# Editing a helical minibinder against a PadR family regulator

The starting design was an 86-residue helical minibinder, modelled against a PadR family transcriptional regulator from Alphaproteobacteria.

Target: MNVDSWQTQLRKGAAELVVLSLLRGRELYGLELLDRAGGSGGIVSDGTLYPLLARLEREGKLAGNWALADDAKIPRKYYRLTAEGEALVAEMQRLWRDFSAFVGAAIEERKDEPAPARPRRSLARRADP

Starting binder: GSSSSLAELIRAVLLEILEMRESFSEDFEDDEDAADDFVYSIYELTQDFSDDEEITAFLKEIAAVILFSPDYEDSAEEMLEALEEQ

Computed backbone of the complex, before any changes:
């Protein structure tokens, strides 16, 4: 497997988490999402983002509404999380923290301390809370 | 005025996008490269209607909504209503 193929798999796996995370506590339209999540070295392309937004909207994780912001001349479709979307992203962020901690530990193994030896006195229970 | 002129531009682009959509299958949902190619084709189409980046970006979003939504006519109507409230 080459590095470009591996990176593509990583981006596909993370794209939904990133998009949902960007929408926590805010409303954004497609170009704002592309600017934050895309660009050079970003997680998503146009062809990844728009199908994803449509799917998340169909699944009830996002709601999208056309709105004309103050002083704007054209409307934009603003996306926001639904209650189901909020629950999903909270769970995904929790799982990501566990995953990234595990991966980080494995990557750093060459500098690891040896596992602590268990005492031969097996009757010793840890009294710590 | 300008809202009538912009509405006419949007309507013309929607007709073109609908025509393009009818020539594609529904399979590109699982093909990100095909989806990218289609979005790029819409972007090129929008260059023919305006040099304004904000208008071009807006037309690209309309295309994306139509590409992946069976309810695009309802969404387009909502968008036009938002434009007319200006």
């Amino acid at each position: 497997m080459n590095v470009d193929s591996w990176q593509t798999q990583l981006r596909k796996g993370a794209a939904e988490l990133v998009v949902l995370s960007l929408l926590r506590g805010r409303e954004l339209y497609g170009l704002e999402l592309l600017d934050r999540a895309g660009g050079s070295g970003g997680i998503v392309s146009d062809g990844t983002l728009y199908p994803l937004l449509a799917r998340l909207e169909r699944e009830g994780k996002l709601a999208g509404n056309w709105a004309l912001a103050d002083d704007a001349k054209i409307p934009r479709k603003y996306y926001r999380l639904t209650a189901e979307g909020e629950a999903l992203v909270a769970e995904m962020q929790r799982l990501w923290r566990d995953f990234s901690a595990f991966v980080g530990a494995a990557i750093e193994e060459r500098k690891d301390e040896p596992a602590p030896a268990r005492p031969r006195r097996s009757l010793a229970r840890r009294a710590d809370p | 005025g300008s809202s009538s002129s912009l509405a006419e531009l949007i309507r013309a682009v929607l007709l073109e996008i609908l025509e393009m959509r009818e020539s594609f299958s529904e399979d590109f949902e699982d093909d990100e490269d095909a989806a990218d190619d289609f979005v790029y084709s819409i972007y090129e189409l929008t260059q023919d209607f305006s040099d304004d980046e904000e208008i071009t970006a807006f037309l690209k979003e309309i295309a994306a909504v139509i590409l992946f939504s069976p309810d695009y006519e309802d969404s387009a109507e909502e968008m036009l209503e938002a434009l007319e409230e200006q």

Binder helix 3 lay against target K12, S45 and G47. Helix 4 ran from target Y50 and P51 to W66 and the I74–P75 loop, while helix 5 covered W66 and P75.

All structures and outcomes here came from a prediction model's poses and interface score, not from experiments. Each design added binder edits to the incumbent, the best design so far, and was compared with it.

## Helices 3 to 5, around target G47, Y50 and W66

K60Q+E78Q left predicted binding about the same and was not kept. On helix 4, position 60 had no steady contact either way. On helix 5, Q78 only grazed target W66, where the glutamate had packed.

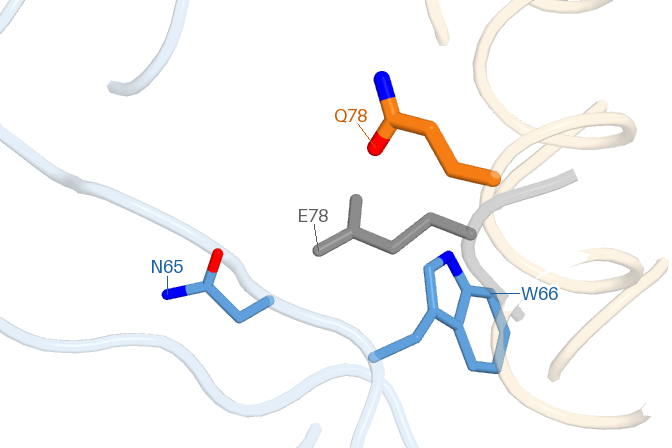
E78Q beside target N65 and W66, with the old side chain gray, the new one orange and target residues blue. Dashes in these pictures mark polar contacts in a single prediction; the text follows the consensus of the predictions, so the two can differ.

E61L+V65L, both on helix 4, also scored level and was set aside. E61 had hydrogen-bonded to the backbone of target G30 and L31, which leucine's side chain cannot do. L61 instead packed on target Y50, W66 and K77, while position 65 moved from W66 to A54. New packing may have offset the lost bonds.

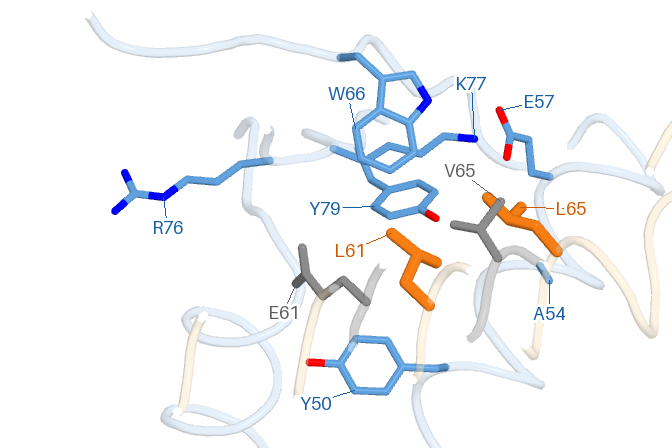
E61L+V65L among target Y50, A54, E57, W66, R76 and K77.

A35R made no appreciable predicted difference and was dropped. The helix 3 alanine had rested on target G47, whereas the long arginine found no steady partner.

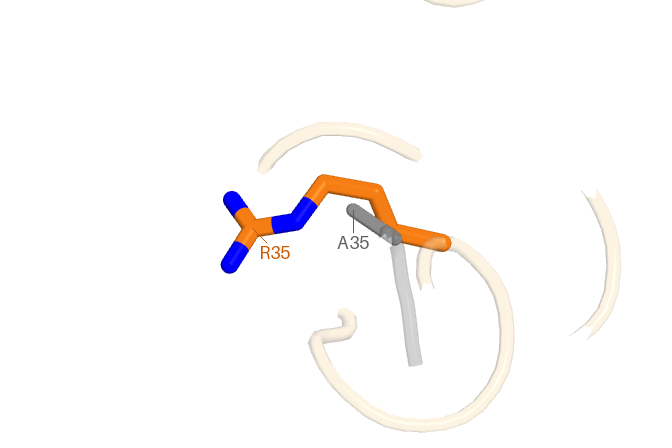
A35R, with the old binder laid onto the new pose and no target residue near enough to draw.

E54D+S75E was predicted to bind more tightly and became the incumbent. On helix 4, either acid at 54 only brushed target I74 and R76. On helix 5, E75 retained a hydrogen bond to target W66 and added a salt bridge to K77, despite approaching the like-charged E57. That bridge is a plausible explanation, but neither edit was tested alone.

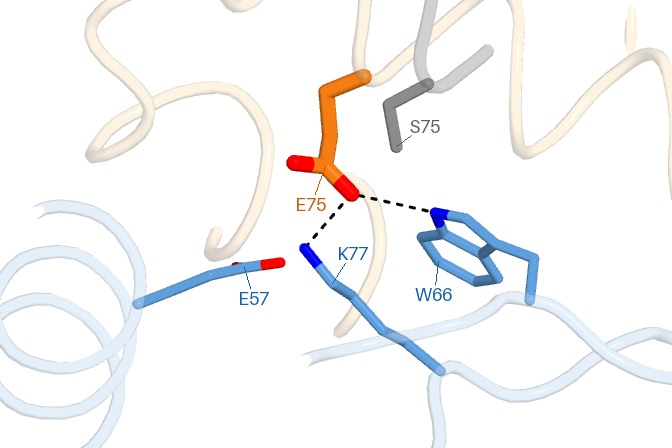
S75E with target E57, W66 and K77.

F68L+L83R was expected to be a weaker binder and was rejected. F68 on helix 4 had packed on target Y50 and P51, and L83 on helix 5 on P75. The variant could not be placed reliably, so its contacts were unknown. Losing a ring or putting charge on a nonpolar contact could each have hurt.

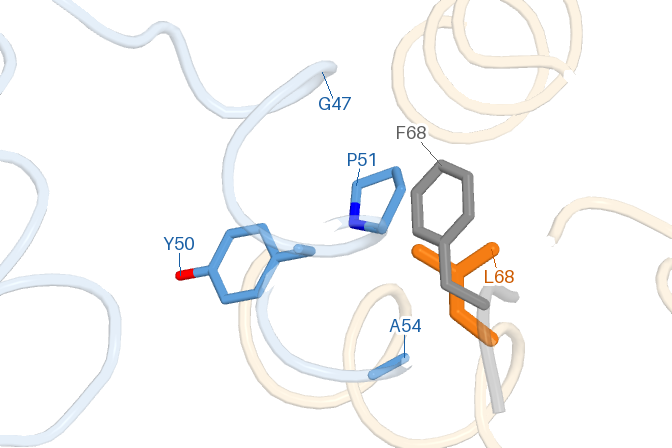
F68L near target G47, Y50, P51 and A54.

M79Y was predicted to boost binding and was carried forward. Like the methionine, this helix 5 tyrosine packed on target W66 and P75. Elsewhere, binder L6 reached target I74 and binder V39 reached D46, while F58 left P75. With the local partners unchanged, the gain may have reflected how the whole binder settled.

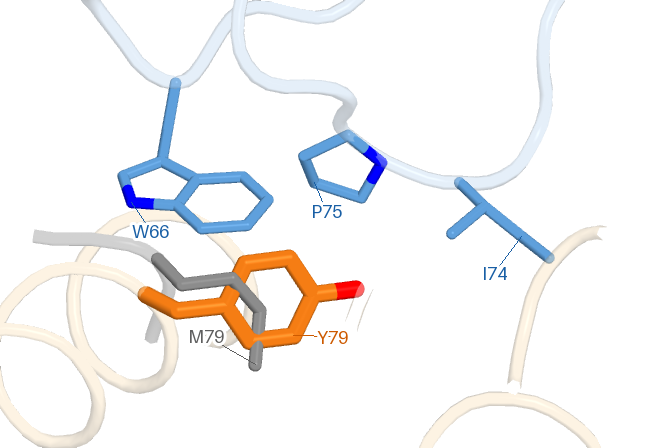
M79Y against target W66, I74 and P75.

E61N was inferior by the score and was discarded. In this incumbent, E61 on helix 4 hydrogen-bonded to target G30's backbone and formed a salt bridge with R76. The shorter, neutral asparagine only packed on target L31. Those polar losses may have mattered in this setting, though other contacts shifted too, including the loss of binder K60's bridge to target D46.

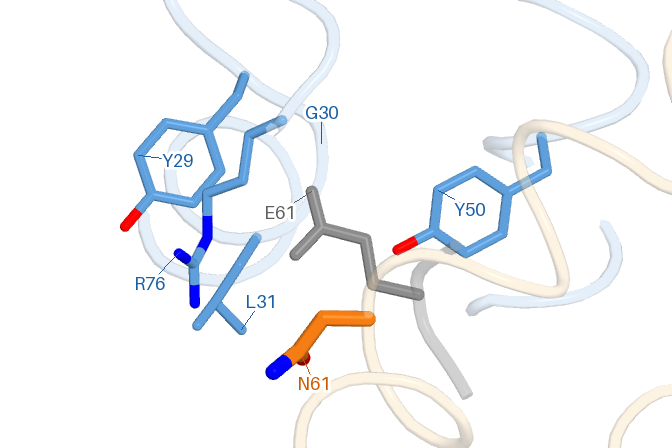
E61N among target Y29, G30, L31, Y50 and R76.

E78F+Y79Q, both on helix 5, was predicted to bind far more weakly and was rejected. E78 had only skimmed target W66, whereas binder Y79 had packed on W66 and P75. No trustworthy pose emerged. A polar amide probably suited that nonpolar patch poorly, but the bulky phenylalanine could also have been responsible.

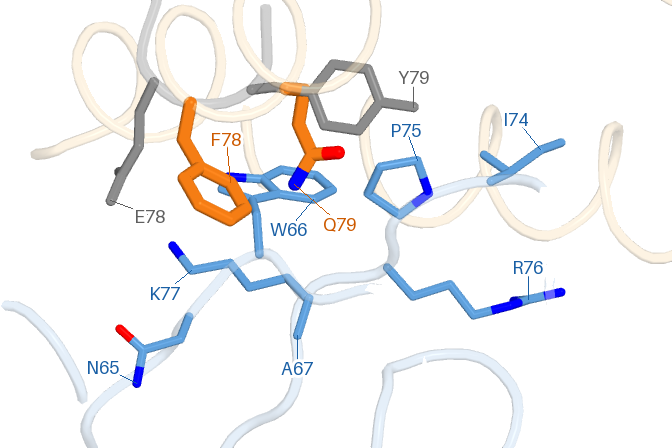
E78F+Y79Q laid onto the earlier pose, near target W66, A67, I74 and P75.

## Helix 4, from target Y50 to the K73–R76 stretch

A64L was expected to bind about as well and was not adopted. Leucine kept alanine's contact with target Y50 and also reached D46, while binder D36 lost its hydrogen bond to target G47. There was apparently room for a larger side chain, with no net benefit.

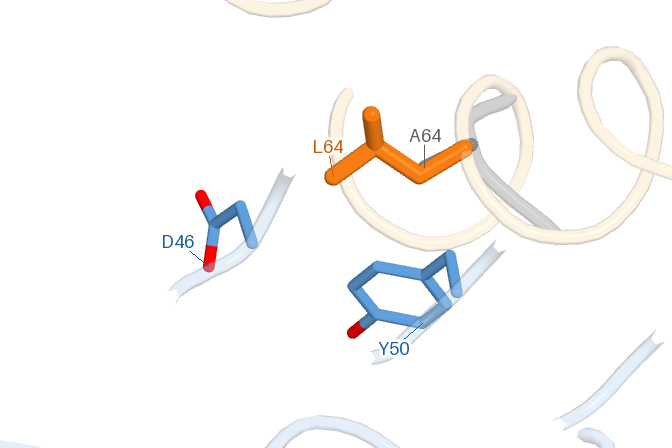
A64L beside target D46 and Y50.

T46V+F58G was superior by the score and took over as incumbent. Position 46 on helix 3 had no steady contact before or after. On helix 4, F58 had packed on target I74 and R76, which glycine hardly reached. Meanwhile, binder E32 gained a hydrogen bond to target S45, and binder Y40 and Y43 gained bonds to D46. Removing the ring may have let the helices reseat, though the two edits were never separated.

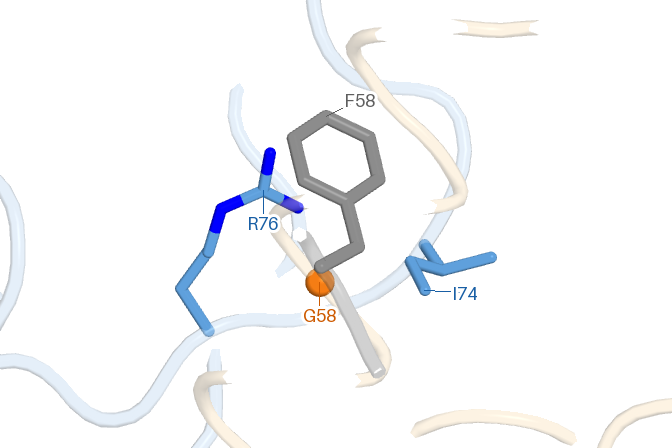
F58G near target I74 and R76.

F68V produced no clear predicted change, so phenylalanine stayed. Valine still packed on target Y50 and P51 and added A54, although helix 3 lost several contacts. An aromatic ring thus seemed dispensable here, casting some suspicion on L83R in the earlier pair.

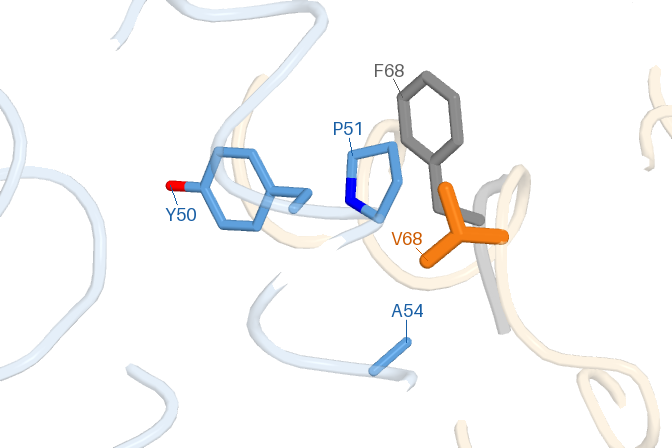
F68V against target Y50, P51 and A54.

## The rim, from target W66 to P75

E78M scored about even and was passed over. Methionine, like glutamate, made only glancing contact with target W66, so this helix 5 position seemed too peripheral to reward a greasier side chain.

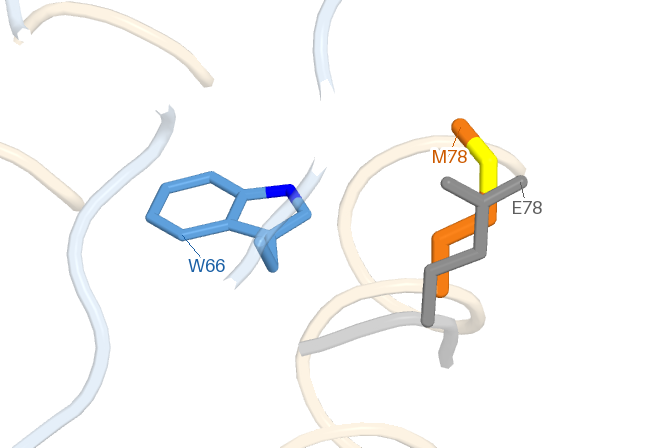
E78M beside target W66.

I55V left expected binding essentially unchanged and was not retained. The smaller helix 4 side chain kept its packing on target K73 and added I74, a conservative swap with little apparent consequence.

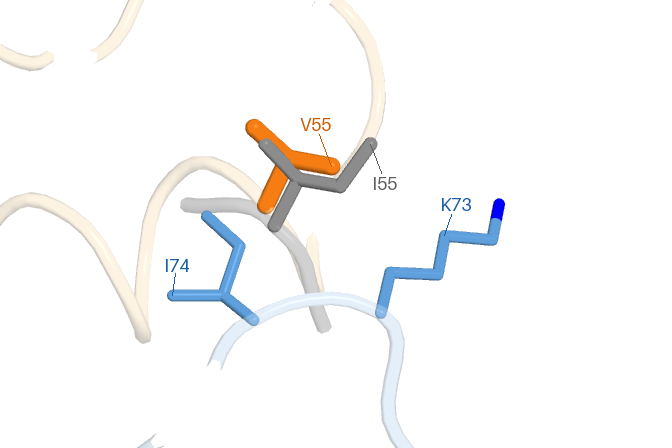
I55V with target K73 and I74.

Q86I likewise tied by the score and was left out. At the binder's C-terminus, isoleucine kept the contact with target L68 and added P75, but binder A82 came off W66, perhaps cancelling any gain.

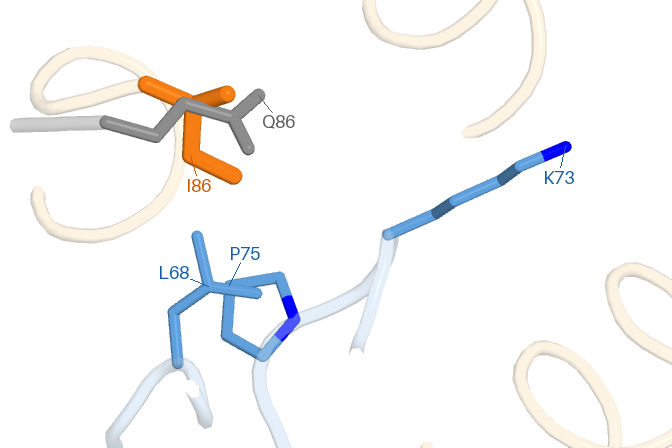
Q86I near target L68, K73 and P75.

Y79V was expected to be a stronger binder and became the incumbent. On helix 5, valine kept target W66 but gave up P75. Binder I62 gained packing on target I74 and binder E78 on W66, while D54 lost its polar contacts with target K73 and R76. Since tyrosine had itself outscored methionine, size alone explained little. All three offered W66 a nonpolar surface, and the fit of neighboring residues may have decided their order.

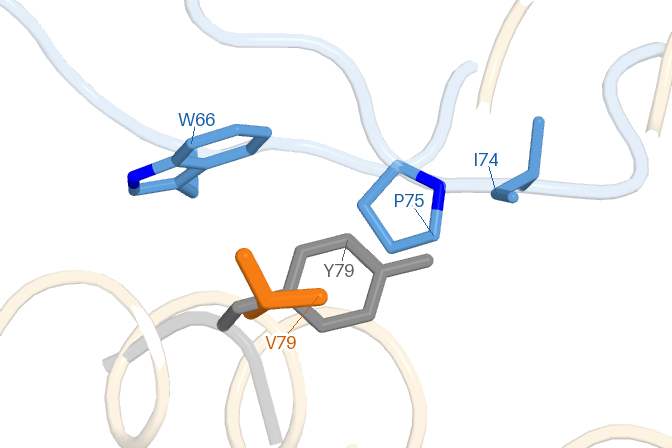
Y79V with target W66, I74 and P75.

## Helices 2 and 4, around target P51 and K77

V65T was predicted to bind much like the incumbent and was not kept. On helix 4, valine had packed on target Y50 and W66; threonine packed on W66 and K77. Their similar branched shapes probably made the hydroxyl tolerable.

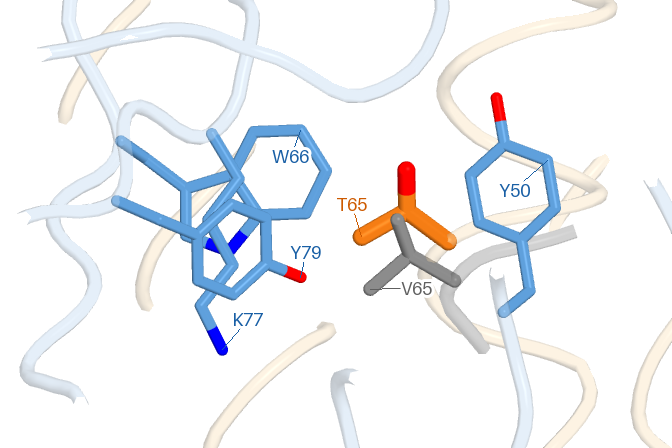
V65T among target Y50, W66, K77 and Y79.

E29D was neutral by the score and was dropped. The helix 2 glutamate had just brushed target P51, whereas aspartate formed a salt bridge with R58. Ion pairs at an interface's edge often contribute little, because water competes for both charges.

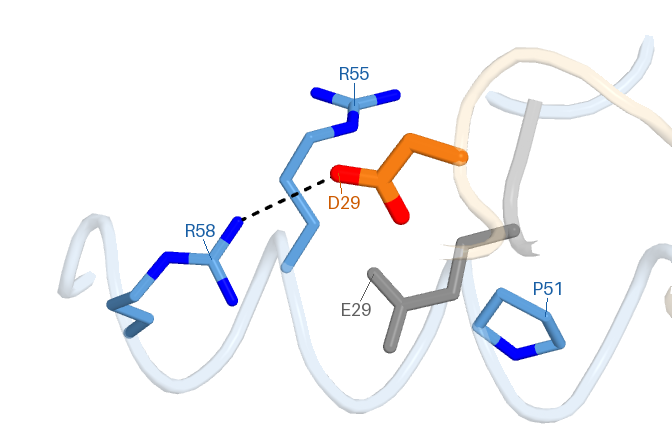
E29D near target P51, R55 and R58.

E61N, applied to this newer incumbent, left predicted binding about level and was not adopted. Asparagine gave up the bond to target L31's backbone and the R76 salt bridge, but hydrogen-bonded to K77's backbone and packed on Y29 and R76. Binder D54 regained its own bridge to target R76. Such compensation could explain why the same edit had scored worse earlier.

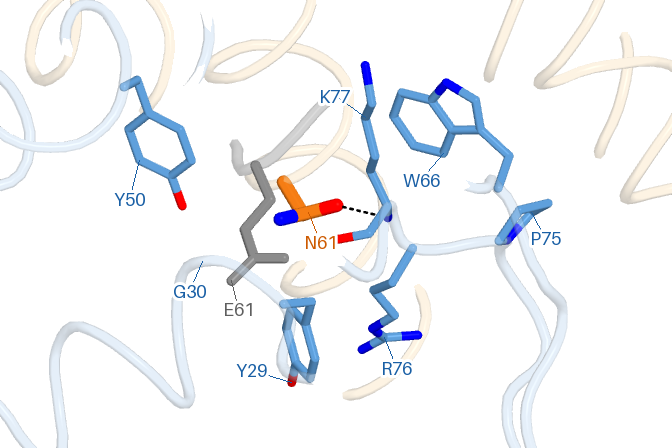
E61N among target Y29, G30, Y50, W66, R76 and K77.

E61D also made little predicted difference, and glutamate stayed. The shorter acid lost the bridge to target R76 but hydrogen-bonded to Y50 and the backbones of G30 and K77. Again binder D54 paired with target R76, suggesting that the two binder positions could share this role.

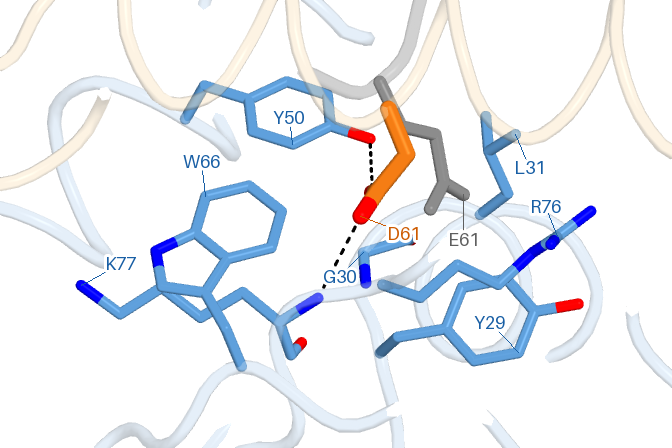
E61D among target G30, L31, Y50, W66, R76 and K77.

## What this target wants

The best design carried T46V+E54D+F58G+S75E+M79V. It had a confidently modelled interface and was far superior to the start by the score.

Final binder: GSSSSLAELIRAVLLEILEMRESFSEDFEDDEDAADDFVYSIYELVQDFSDDEDITAGLKEIAAVILFSPDYEDEAEEVLEALEEQ

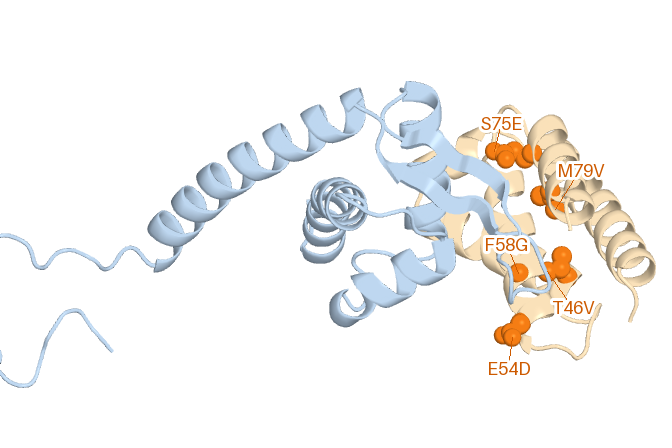
The whole final complex, with the target pale blue, the binder pale orange and side chains that differ from the start as orange spheres.

The predictions favored nonpolar cover for target W66, supplied by binder I62, V65, V79 and A82, with L83 on neighboring P75. Valine came out ahead at binder 79, although tyrosine had also helped. Target Y50 and P51 accepted either phenylalanine or valine at binder 68, and Y50 either alanine or leucine at 64.

Around that core, the favored design placed acids at binder 75, facing target K77, and at 61, facing R76 and the G30–L31 backbone. Position 61 tolerated substitutes when other contacts formed. Binder E32, D36 and Y43 hydrogen-bonded to the target's S45–T48 stretch, though none was edited. Glycine at binder 58 was favored together with V46.

The predictions argued against the pairs that put glutamine at binder 79 or arginine at 83, so polar side chains over target W66 and P75 look risky, even though neither edit was isolated. Extra rim contacts from binder 29, 55 or 86 brought no predicted gain.